# Fitting a nanobody to S-adenosylmethionine decarboxylase

How does a binder hold a surface that mixes charged groups, amides and exposed backbone with scattered hydrophobic side chains? Each polar group it buries gives up water and needs a new partner. That is the problem at this site on S-adenosylmethionine decarboxylase proenzyme from a Dehalococcoidia bacterium. All structures and effects here come from computation, with nothing measured by experiment.

Target: MPKELSLHLLIDGSFGDINKMYDQDALANFLREYPSTLGMNIIHGPVVLPYSAPNPLDSGISGFVVIAESHISVHTFPERNYINIDIFSCRSFDSDKAISDIKAFFSLQTIKSWLVERGLEYLDQNPDGPSNTNQLDAAVNTN

Starting nanobody: QVQLQESGGGLVQAGGSLRLSCAASGNLADLKGVGWYRQAPGKEREFVAAITSIGRTSYADSVKGRFTISRDNAKNTVYLQMNSLKPEDTAVYYCASYGKKYWGQGTQVTVSS

This is the structural model for those sequences.
Amino acid sequence: MPKELSLHLLIDGSFGDINKMYDQDALANFLREYPSTLGMNIIHGPVVLPYSAPNPLDSGISGFVVIAESHISVHTFPERNYINIDIFSCRSFDSDKAISDIKAFFSLQTIKSWLVERGLEYLDQNPDGPSNTNQLDAAVNTN
Amino acid sequence: QVQLQESGGGLVQAGGSLRLSCAASGNLADLKGVGWYRQAPGKEREFVAAITSIGRTSYADSVKGRFTISRDNAKNTVYLQMNSLKPEDTAVYYCASYGKKYWGQGTQVTVSS
């Protein structure tokens, strides 16, 4: 198989347990252990960095891990009750499983997601510019 | 330095109400979001409710609609109003902040049938 579209899963969420979003060790463990459940192999990291901003609304924890095909990243903003997660891979992966697993792991109460097709096959299909809208998550963020 | 202390626990009949308080000492600007947790005998501590520094709230499914968390920054205090109490709500209730770095000592809530 010479061609496969890259998938970029974007997740925005809110959570119940705000103090959990300050837990650097839990985030590092997630980034270390989770990629294999999607068939992904880590090549670097995880890297997990706390940030204490002058405005506490901007404080949080950022982490990422490099996988053979791209990356997984997480950014928490505990005082905003907000988290974002990116999963980008040049191979297809089970995005529905990823959404469900992430919702459970972070105990998310509200979740919105987008699935975007990217990569060389996308460029070949749309040579003059970005795709405008027809690659949204099938759920279309009906929330 | 932030220190937390819970109060307001006690014995109440099923269907009754209690209001718990979590009082913080020190500068409240250092007291970020606050979470309430509970631990029944022989069980692990579980999340109940949380409130951010700007008043955004979240609740465990088991208490949603019955419990209300609120914040009074002038008094450096977070409240948990518990209505329609059930025997299953019986536990020691704790408040915590800074990612569970600081905990209160706990207050017992007992709901009789």
């Amino acid at each position: 198989m010479p061609k496969e579209l890259s998938l970029h899963l974007l997740i925005d969420g809110s959570f119940g347990d705000i103090n959990k979003m300050y837990d650097q060790d839990a985030l590092a463990n997630f980034l270390r252990e989770y990629p294999s459940t999607l068939g992904m192999n880590i090549i670097h990291g995880p890297v997990v960095l706390p940030y204490s901003a002058p405005n506490p609304l901007d404080s949080g924890i950022s982490g990422f891990v490099v996988i053979a095909e791209s990356h997984i990243s997480v950014h928490t903003f505990p005082e905003r009750n907000y988290i974002n997660i990116d999963i980008f891979s040049c191979r297809s992966f089970d995005s529905d499983k990823a959404i469900s697993d992430i919702k459970a792991f972070f105990s998310l109460q509200t979740i919105k997601s987008w699935l975007v097709e990217r990569g060389l096959e996308y460029l070949d299909q749309n040579p003059d510019g970005p795709s405008n809208t027809n690659q949204l998550d099938a759920a279309v963020n009906t929330n | 330095q932030v220190q937390l202390q819970e109060s307001g626990g006690g014995l109440v009949q099923a269907g009754g109400s209690l209001r718990l308080s979590c009082a913080a000492s020190g500068n409240l600007a250092d007291l970020k979001g606050v979470g309430w947790y509970r631990q029944a005998p022989g069980k692990e501590r579980e999340f109940v409710a949380a409130i951010t520094s700007i008043g955004r709230t979240s609740y465990a499914d088991s208490v949603k609609g019955r419990f209300t968390i609120s914040r009074d920054n002038a008094k450096n205090t977070v409240y948990l109003q518990m209505n329609s109490l059930k025997p299953e709500d019986t536990a020691v209730y704790y408040c915590a902040s800074y990612g569970k770095k600081y905990w209160g000592q706990g207050t017992q809530v007992t709901v009789s049938s």

Numbering runs sequentially along each chain rather than by an antibody scheme. Every mutation is in the nanobody, made on the best design so far.

## CDR1, CDR2 and the surface around target Glu79

Would Gly33 to Tyr with Arg56 to Asp tighten or loosen the grip on the target? Loosen it greatly, by prediction. Before mutation, Gly33 in CDR1 makes a backbone hydrogen bond to target Glu79, while Arg56 in CDR2 bonds to the backbone of target Arg80. The variant has no reliable docked arrangement. Crowding from the ring or the reversed charge could be responsible.

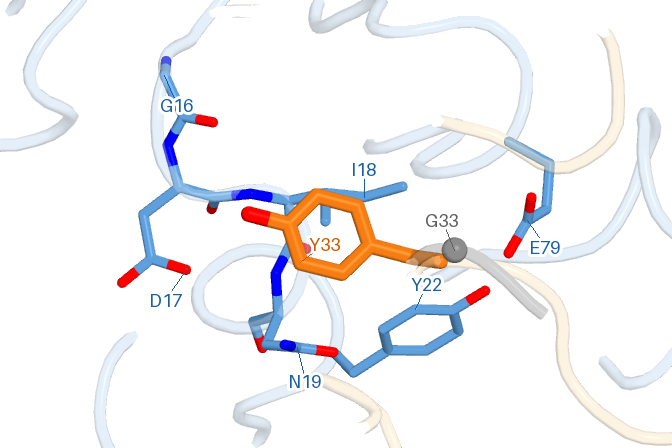
Gly33 to Tyr, overlaid on the earlier pose near target Ile18 and Glu79, with the old side chain gray, the new one orange and target residues blue. Only one of the repeated predictions is pictured each time, with dashes for its possible hydrogen bonds; only those that persist from model to model count as bonds in the text.

If the design acquires Val34 to Ala, Ser53 to Arg and Ser58 to Asp, which way does binding move? Most likely far downward. Val34 only grazes the target, but Ser53 hydrogen-bonds to target Glu79 and Ser58 to the backbone of target Gly16. Placement becomes uncertain, perhaps because larger, charged groups cannot reproduce these short links.

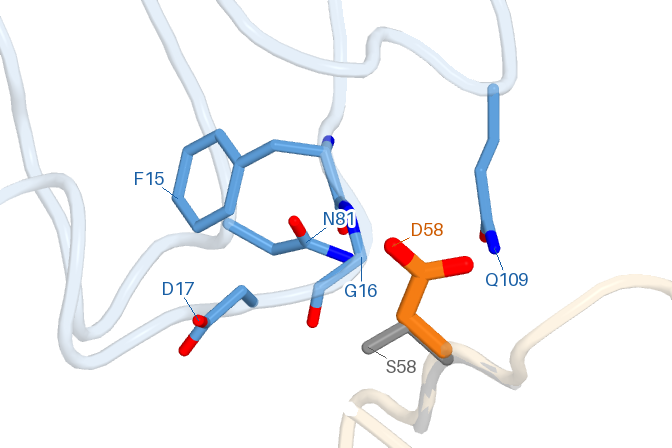
Ser58 to Asp, overlaid on the earlier pose near target Gly16 and Asp17.

Would Gly33 to Pro alone change binding? Yes, it is predicted to be much weaker, with no dependable pose. Proline lacks a backbone NH and restricts the chain's shape, either of which could disrupt the bond to target Glu79.

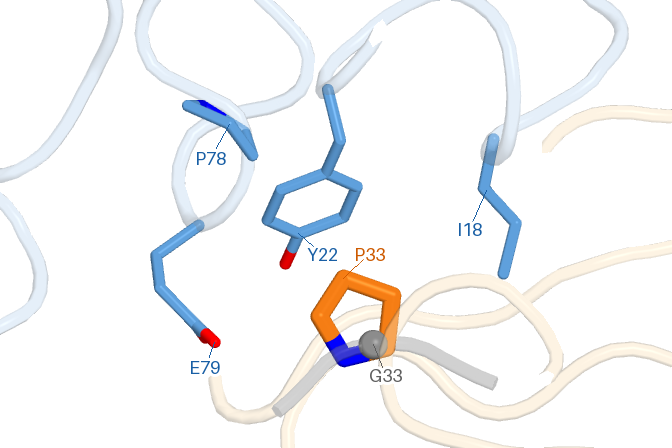
Gly33 to Pro beside target Ile18, Tyr22 and Glu79.

True or false: Thr52 to Ser with Lys100 to Tyr changes binding very little. False; predicted binding deteriorates sharply. Thr52 loses a methyl group where it rests on target Ile18 and Glu79, and Lys100 in CDR3 gives up the charge behind its salt bridge to target Asp17. No credible complex emerges, and the two effects cannot be separated.

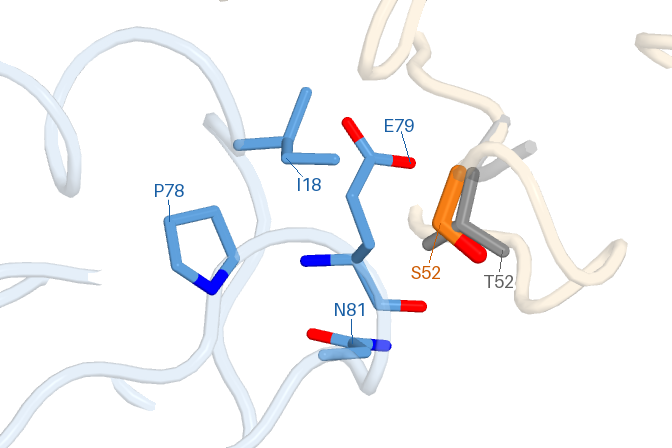
Thr52 to Ser, overlaid on the earlier pose near target Ile18 and Glu79.

## The CDR2 tip and the CDR3 turn

Would Thr52 to Ser, Ile54 to Tyr and Tyr98 to Asn tighten or loosen the grip? Tighten it, the prediction says, and all three are carried forward. Ile54 meets only target Leu57, whereas the broad Tyr54 ring also covers Pro56 and Glu79. Asn98 turns a glancing contact with target Asn19 into a backbone hydrogen bond. These gains plausibly outweigh the loss of packing between position 52 and target Ile18, and of Gly33's hydrogen bond, though no single mutation can take the credit.

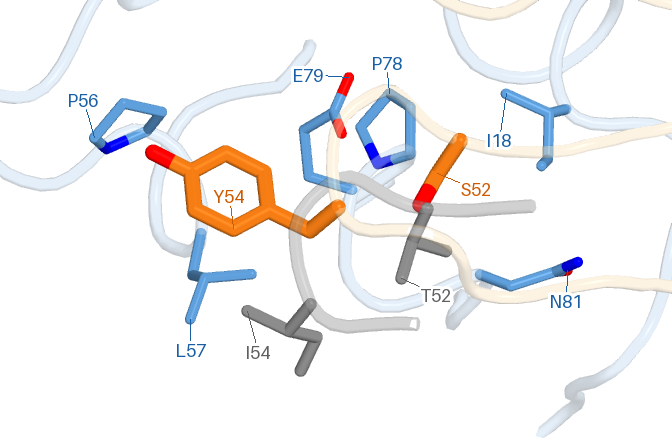
Thr52 to Ser and Ile54 to Tyr near target Ile18, Pro56, Leu57 and Glu79.

Suppose the design takes on Gly33 to Phe, Tyr59 to Ile and Asn98 to Tyr: where does binding go? Steeply down, most likely, with no settled pose. Tyr59 and Asn98 supply backbone bonds to target Gln109 and Asn19. Gly33 lies just within reach of target Ile18, Asn19, Tyr22 and Glu79, so a phenyl ring may not fit.

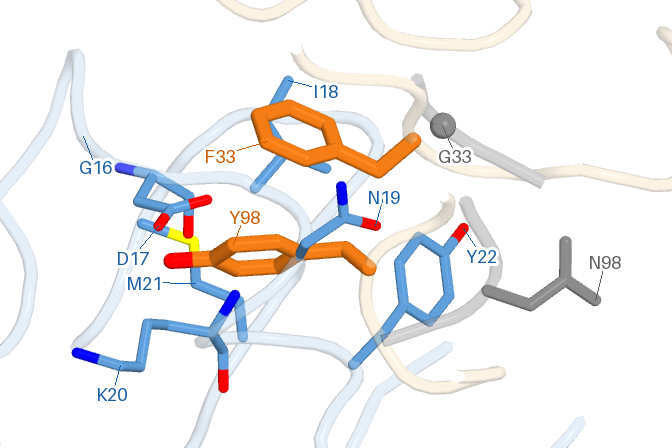
Gly33 to Phe and Asn98 to Tyr, overlaid on the earlier pose near target Ile18, Asn19 and Tyr22.

Would Arg56 to Tyr with Gly99 to Asn leave the nanobody binding any differently? Yes, far more weakly in the model, which cannot place it with confidence. Arg56 now lies against target Phe15, Arg80 and Asn81, and Gly99 bonds through its backbone to target Asn19. Either a rigid ring at 56 or a side chain in the CDR3 turn could upset the fit.

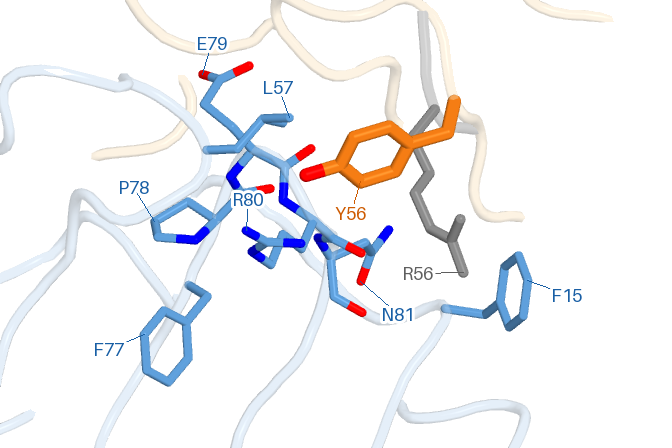
Arg56 to Tyr, overlaid on the earlier pose near target Phe15, Arg80 and Asn81.

True or false: Ser52 to Thr with Lys100 to Tyr makes little difference. False; predicted binding improves, and both are kept. Thr52 regains contact with target Ile18. Lys100 pairs with target Asp17 but also sits near the like charge of target Lys20. Neutral Tyr100 avoids that repulsion, hydrogen-bonds to Asp17, adds a backbone bond to Asn19 and spreads across both, along with Lys20 and Asp23. Tyr100 also appears in the much weaker fourth round, so its value seems to depend on the residues at 52, 54 or 98.

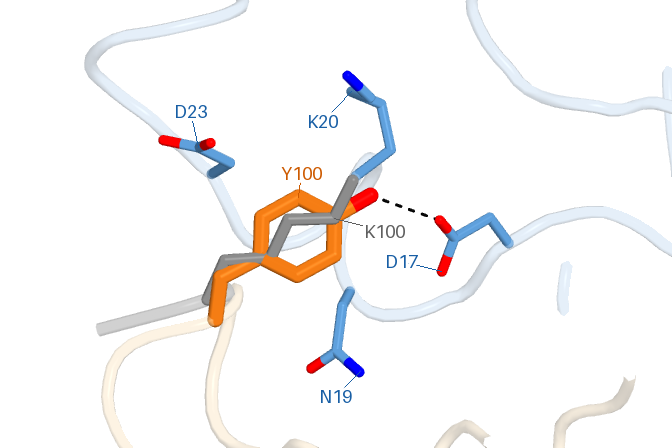
Lys100 to Tyr among target Asp17, Asn19, Lys20 and Asp23.

## Around target Asn19 and Gly16

Do Ala96 to His and Gly99 to Ile tighten or loosen the hold? They are expected to loosen it severely, leaving no trustworthy pose. Both original residues reach target Asn19 through their backbones, a close approach that bulkier side chains may prevent.

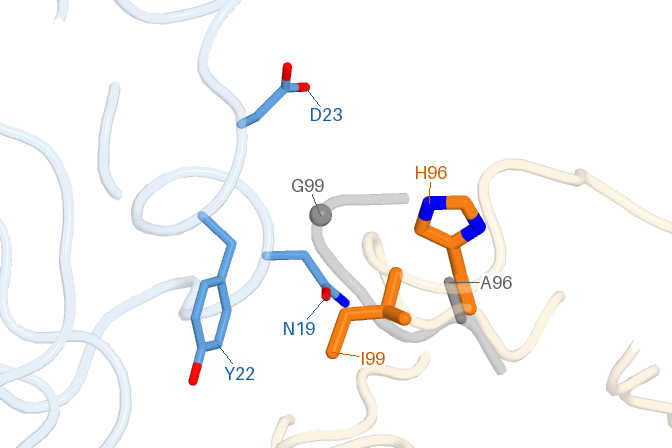
Ala96 to His and Gly99 to Ile near target Asn19, Tyr22 and Asp23.

With Tyr59 to Leu and Gly99 to Leu, which direction would binding take? Probably a long way down, and the docking is unresolved. Tyr59 by now only brushes target Gln109, so suspicion falls more on Gly99 and its bond to target Asn19.

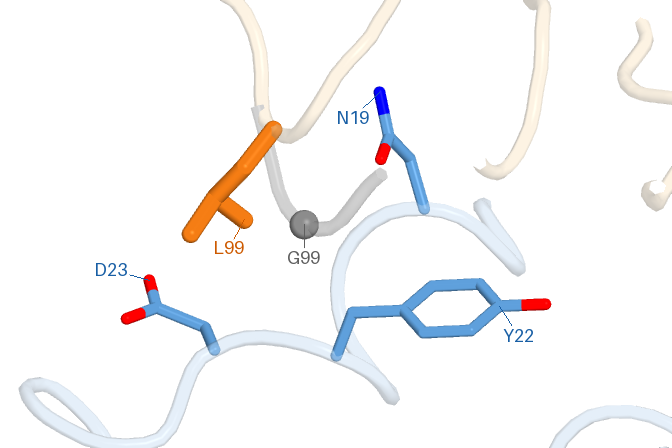
Gly99 to Leu near target Asn19, Tyr22 and Asp23.

Would Ser58 to Tyr with Ser97 to Asn alter binding? Yes, it is computed to be much weaker, without a convincing pose. Ser97 hardly meets the target, but Ser58 nestles against target Phe15 and Gly16, bonding to the Gly16 backbone and to Asn81. Tyrosine keeps a hydroxyl but probably holds it too far out to serve.

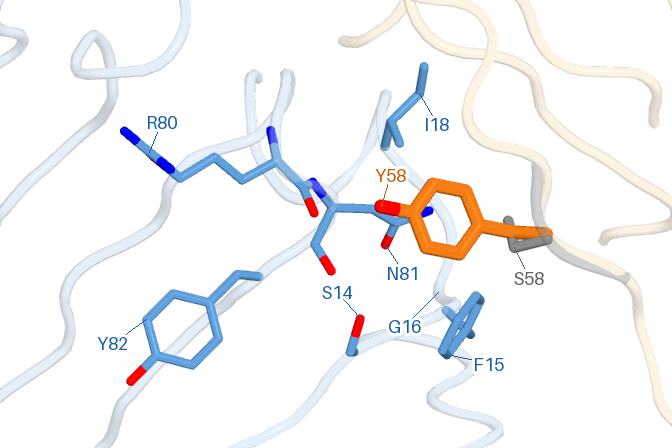
Ser58 to Tyr, overlaid on the earlier pose near target Phe15, Gly16 and Asn81.

True or false: Thr52 to Val with Tyr100 to Ser leaves binding much as it is. False; predicted binding falls heavily, and no firm pose remains. Valine keeps threonine's shape but removes a hydroxyl near target Glu79. Serine is likely too short to replace the ring spanning target Asp17, Asn19, Lys20 and Asp23.

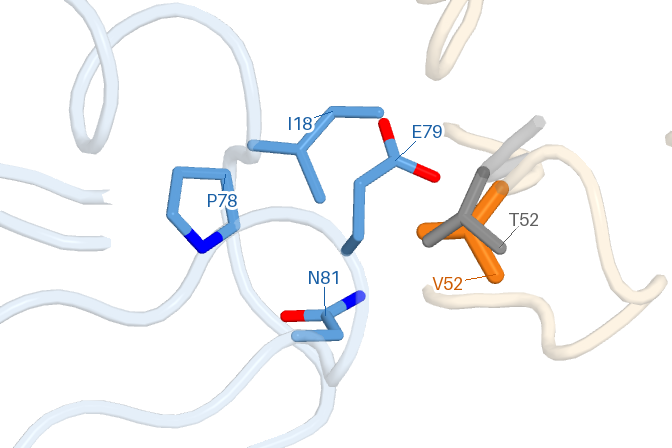
Thr52 to Val near target Ile18 and Glu79.

Would Ala96 to Ser and Gly99 to Tyr strengthen or weaken the grip? Weaken it greatly, as modelled. Tyr99 keeps the backbone bond to target Asn19 and adds packing on target Tyr22. However, Ser96 and the unmutated Asn98 both lose their backbone bonds to Asn19. One new aromatic contact apparently cannot repay a disturbed hydrogen-bond network.

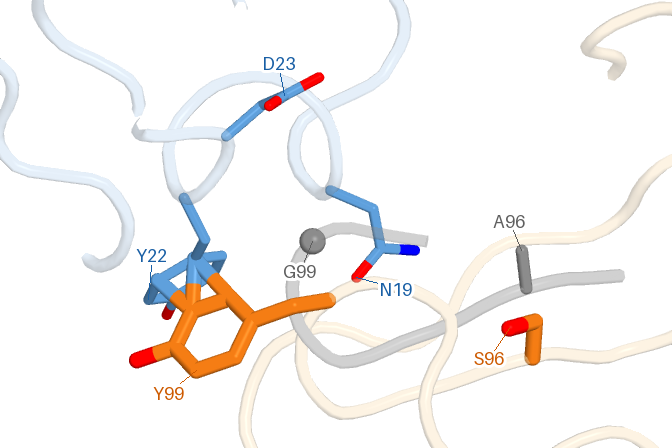
Ala96 to Ser and Gly99 to Tyr near target Asn19, Tyr22 and Asp23.

## The loops facing target Tyr22 and Arg80

If Gly33 to Thr, Ser53 to Thr and Ser97 to His arrive together, how does binding move? Far downward, most likely, with the placement in doubt. Branched threonine may crowd position 33 or misalign Ser53's bonds to target Glu79. Ser97's faint contact with target Asn19 says little about the histidine.

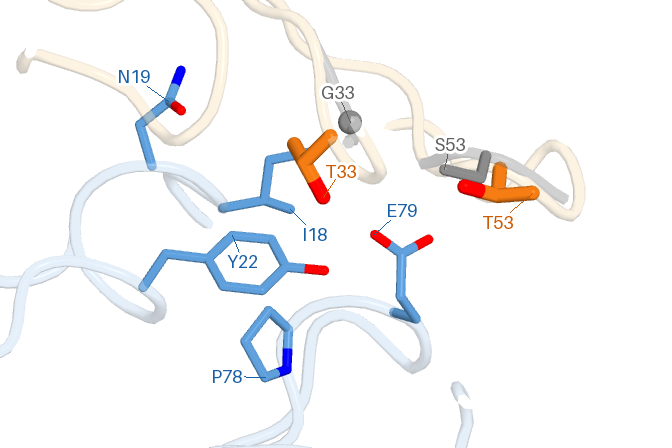
Gly33 to Thr and Ser53 to Thr, overlaid on the earlier pose near target Ile18, Tyr22 and Glu79.

Would Gly99 to Thr by itself make a difference? Yes, predicted binding is far weaker and no reliable pose is found. Here the effect belongs to position 99 alone. The turn around target Asn19 may need glycine's backbone freedom or small size, which fits the earlier results with Asn, Ile, Leu and Tyr.

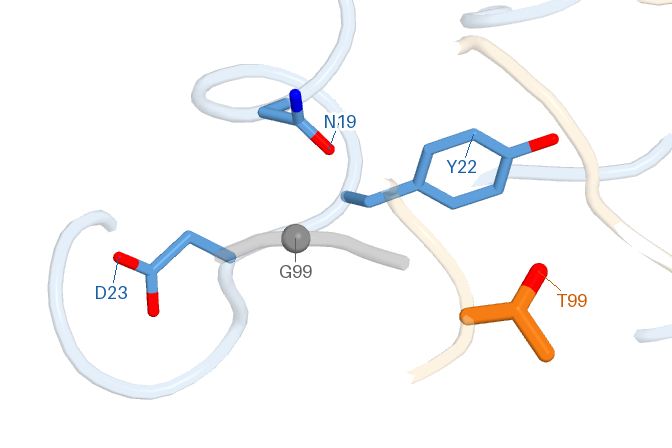
Gly99 to Thr, overlaid on the earlier pose near target Asn19 and Tyr22.

True or false: Arg56 to Ile has little effect on binding. False; computed binding improves, and Ile56 is retained. Arginine at this stage hydrogen-bonds to target Ser14 and the Arg80 backbone. Isoleucine gives up both bonds yet still packs on target Phe15 and Arg80. The contacts alone do not explain the gain, but a compact, neutral side chain may cost less to bury beside a positive charge.

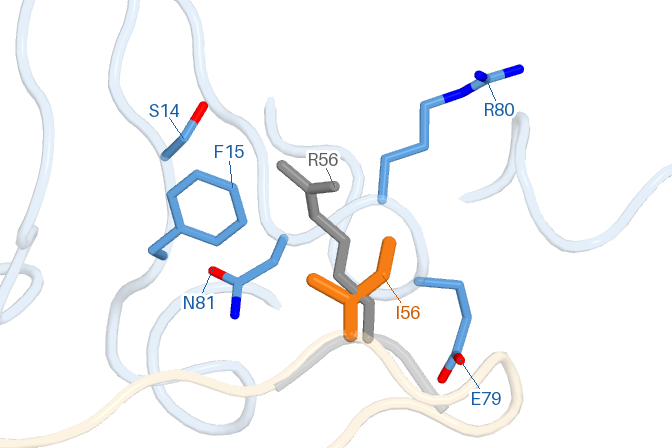
Arg56 to Ile near target Ser14, Phe15 and Arg80.

Would Lys32 to Val, Thr52 to Tyr and Gly99 to Met tighten or loosen the grip? Loosen it drastically, by prediction, with no assured pose. Valine shortens a side chain resting on target Tyr22, and tyrosine adds bulk beside target Ile18 and Glu79. Losing Gly99 might be enough in itself.

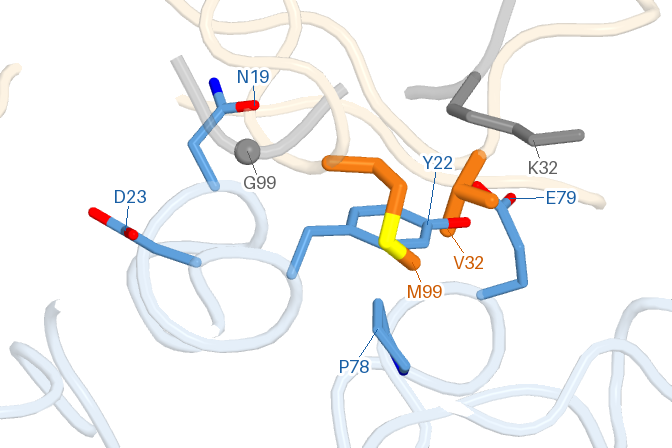
Lys32 to Val and Gly99 to Met, overlaid on the earlier pose near target Asn19, Tyr22 and Glu79.

## What the target asks of a binder

The best design overall carries Ile54 to Tyr, Arg56 to Ile, Tyr98 to Asn and Lys100 to Tyr. It is predicted to bind far better than the start, with a confidently modelled interface.

Final nanobody: QVQLQESGGGLVQAGGSLRLSCAASGNLADLKGVGWYRQAPGKEREFVAAITSYGITSYADSVKGRFTISRDNAKNTVYLQMNSLKPEDTAVYYCASNGYKYWGQGTQVTVSS

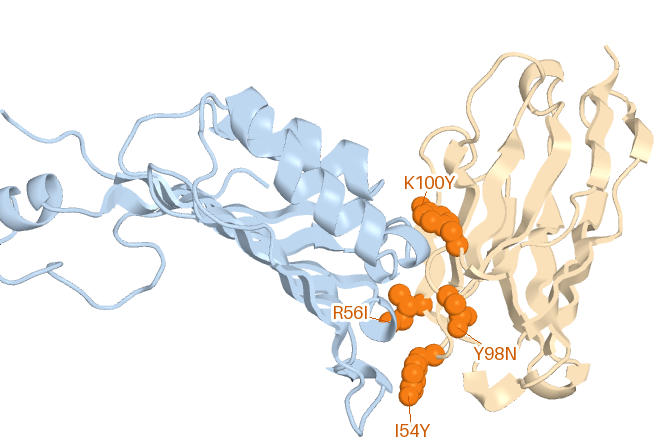
The final complex, with the target pale blue, the nanobody pale orange and the changed side chains as orange spheres.

The predictions favor a close polar fit around target Asn19 and Glu79. Nanobody Ala96, Asn98, Gly99 and Tyr100 all bond to Asn19 through their backbones, while framework Tyr37 bonds to Asn19 and Asp17. Gly33 and Ser53 hold Glu79, and the small hydroxyl of Ser58 suits the target's Gly16 backbone and Asn81.

Around this core they favor neutral packing: Thr52 against target Ile18, an aromatic ring at 54 over Leu57 and Glu79, a compact hydrophobe at 56 against Phe15 and Arg80, and tyrosine at 100 between Asp17 and Lys20. Only the gain at 56 is shown in isolation.

They disfavor replacing Gly33 or Gly99, where single mutations suffice to cause large predicted losses. Less certainly, since those mutations come in combinations, they also argue against enlarging Ser53, Ser58 or Ala96.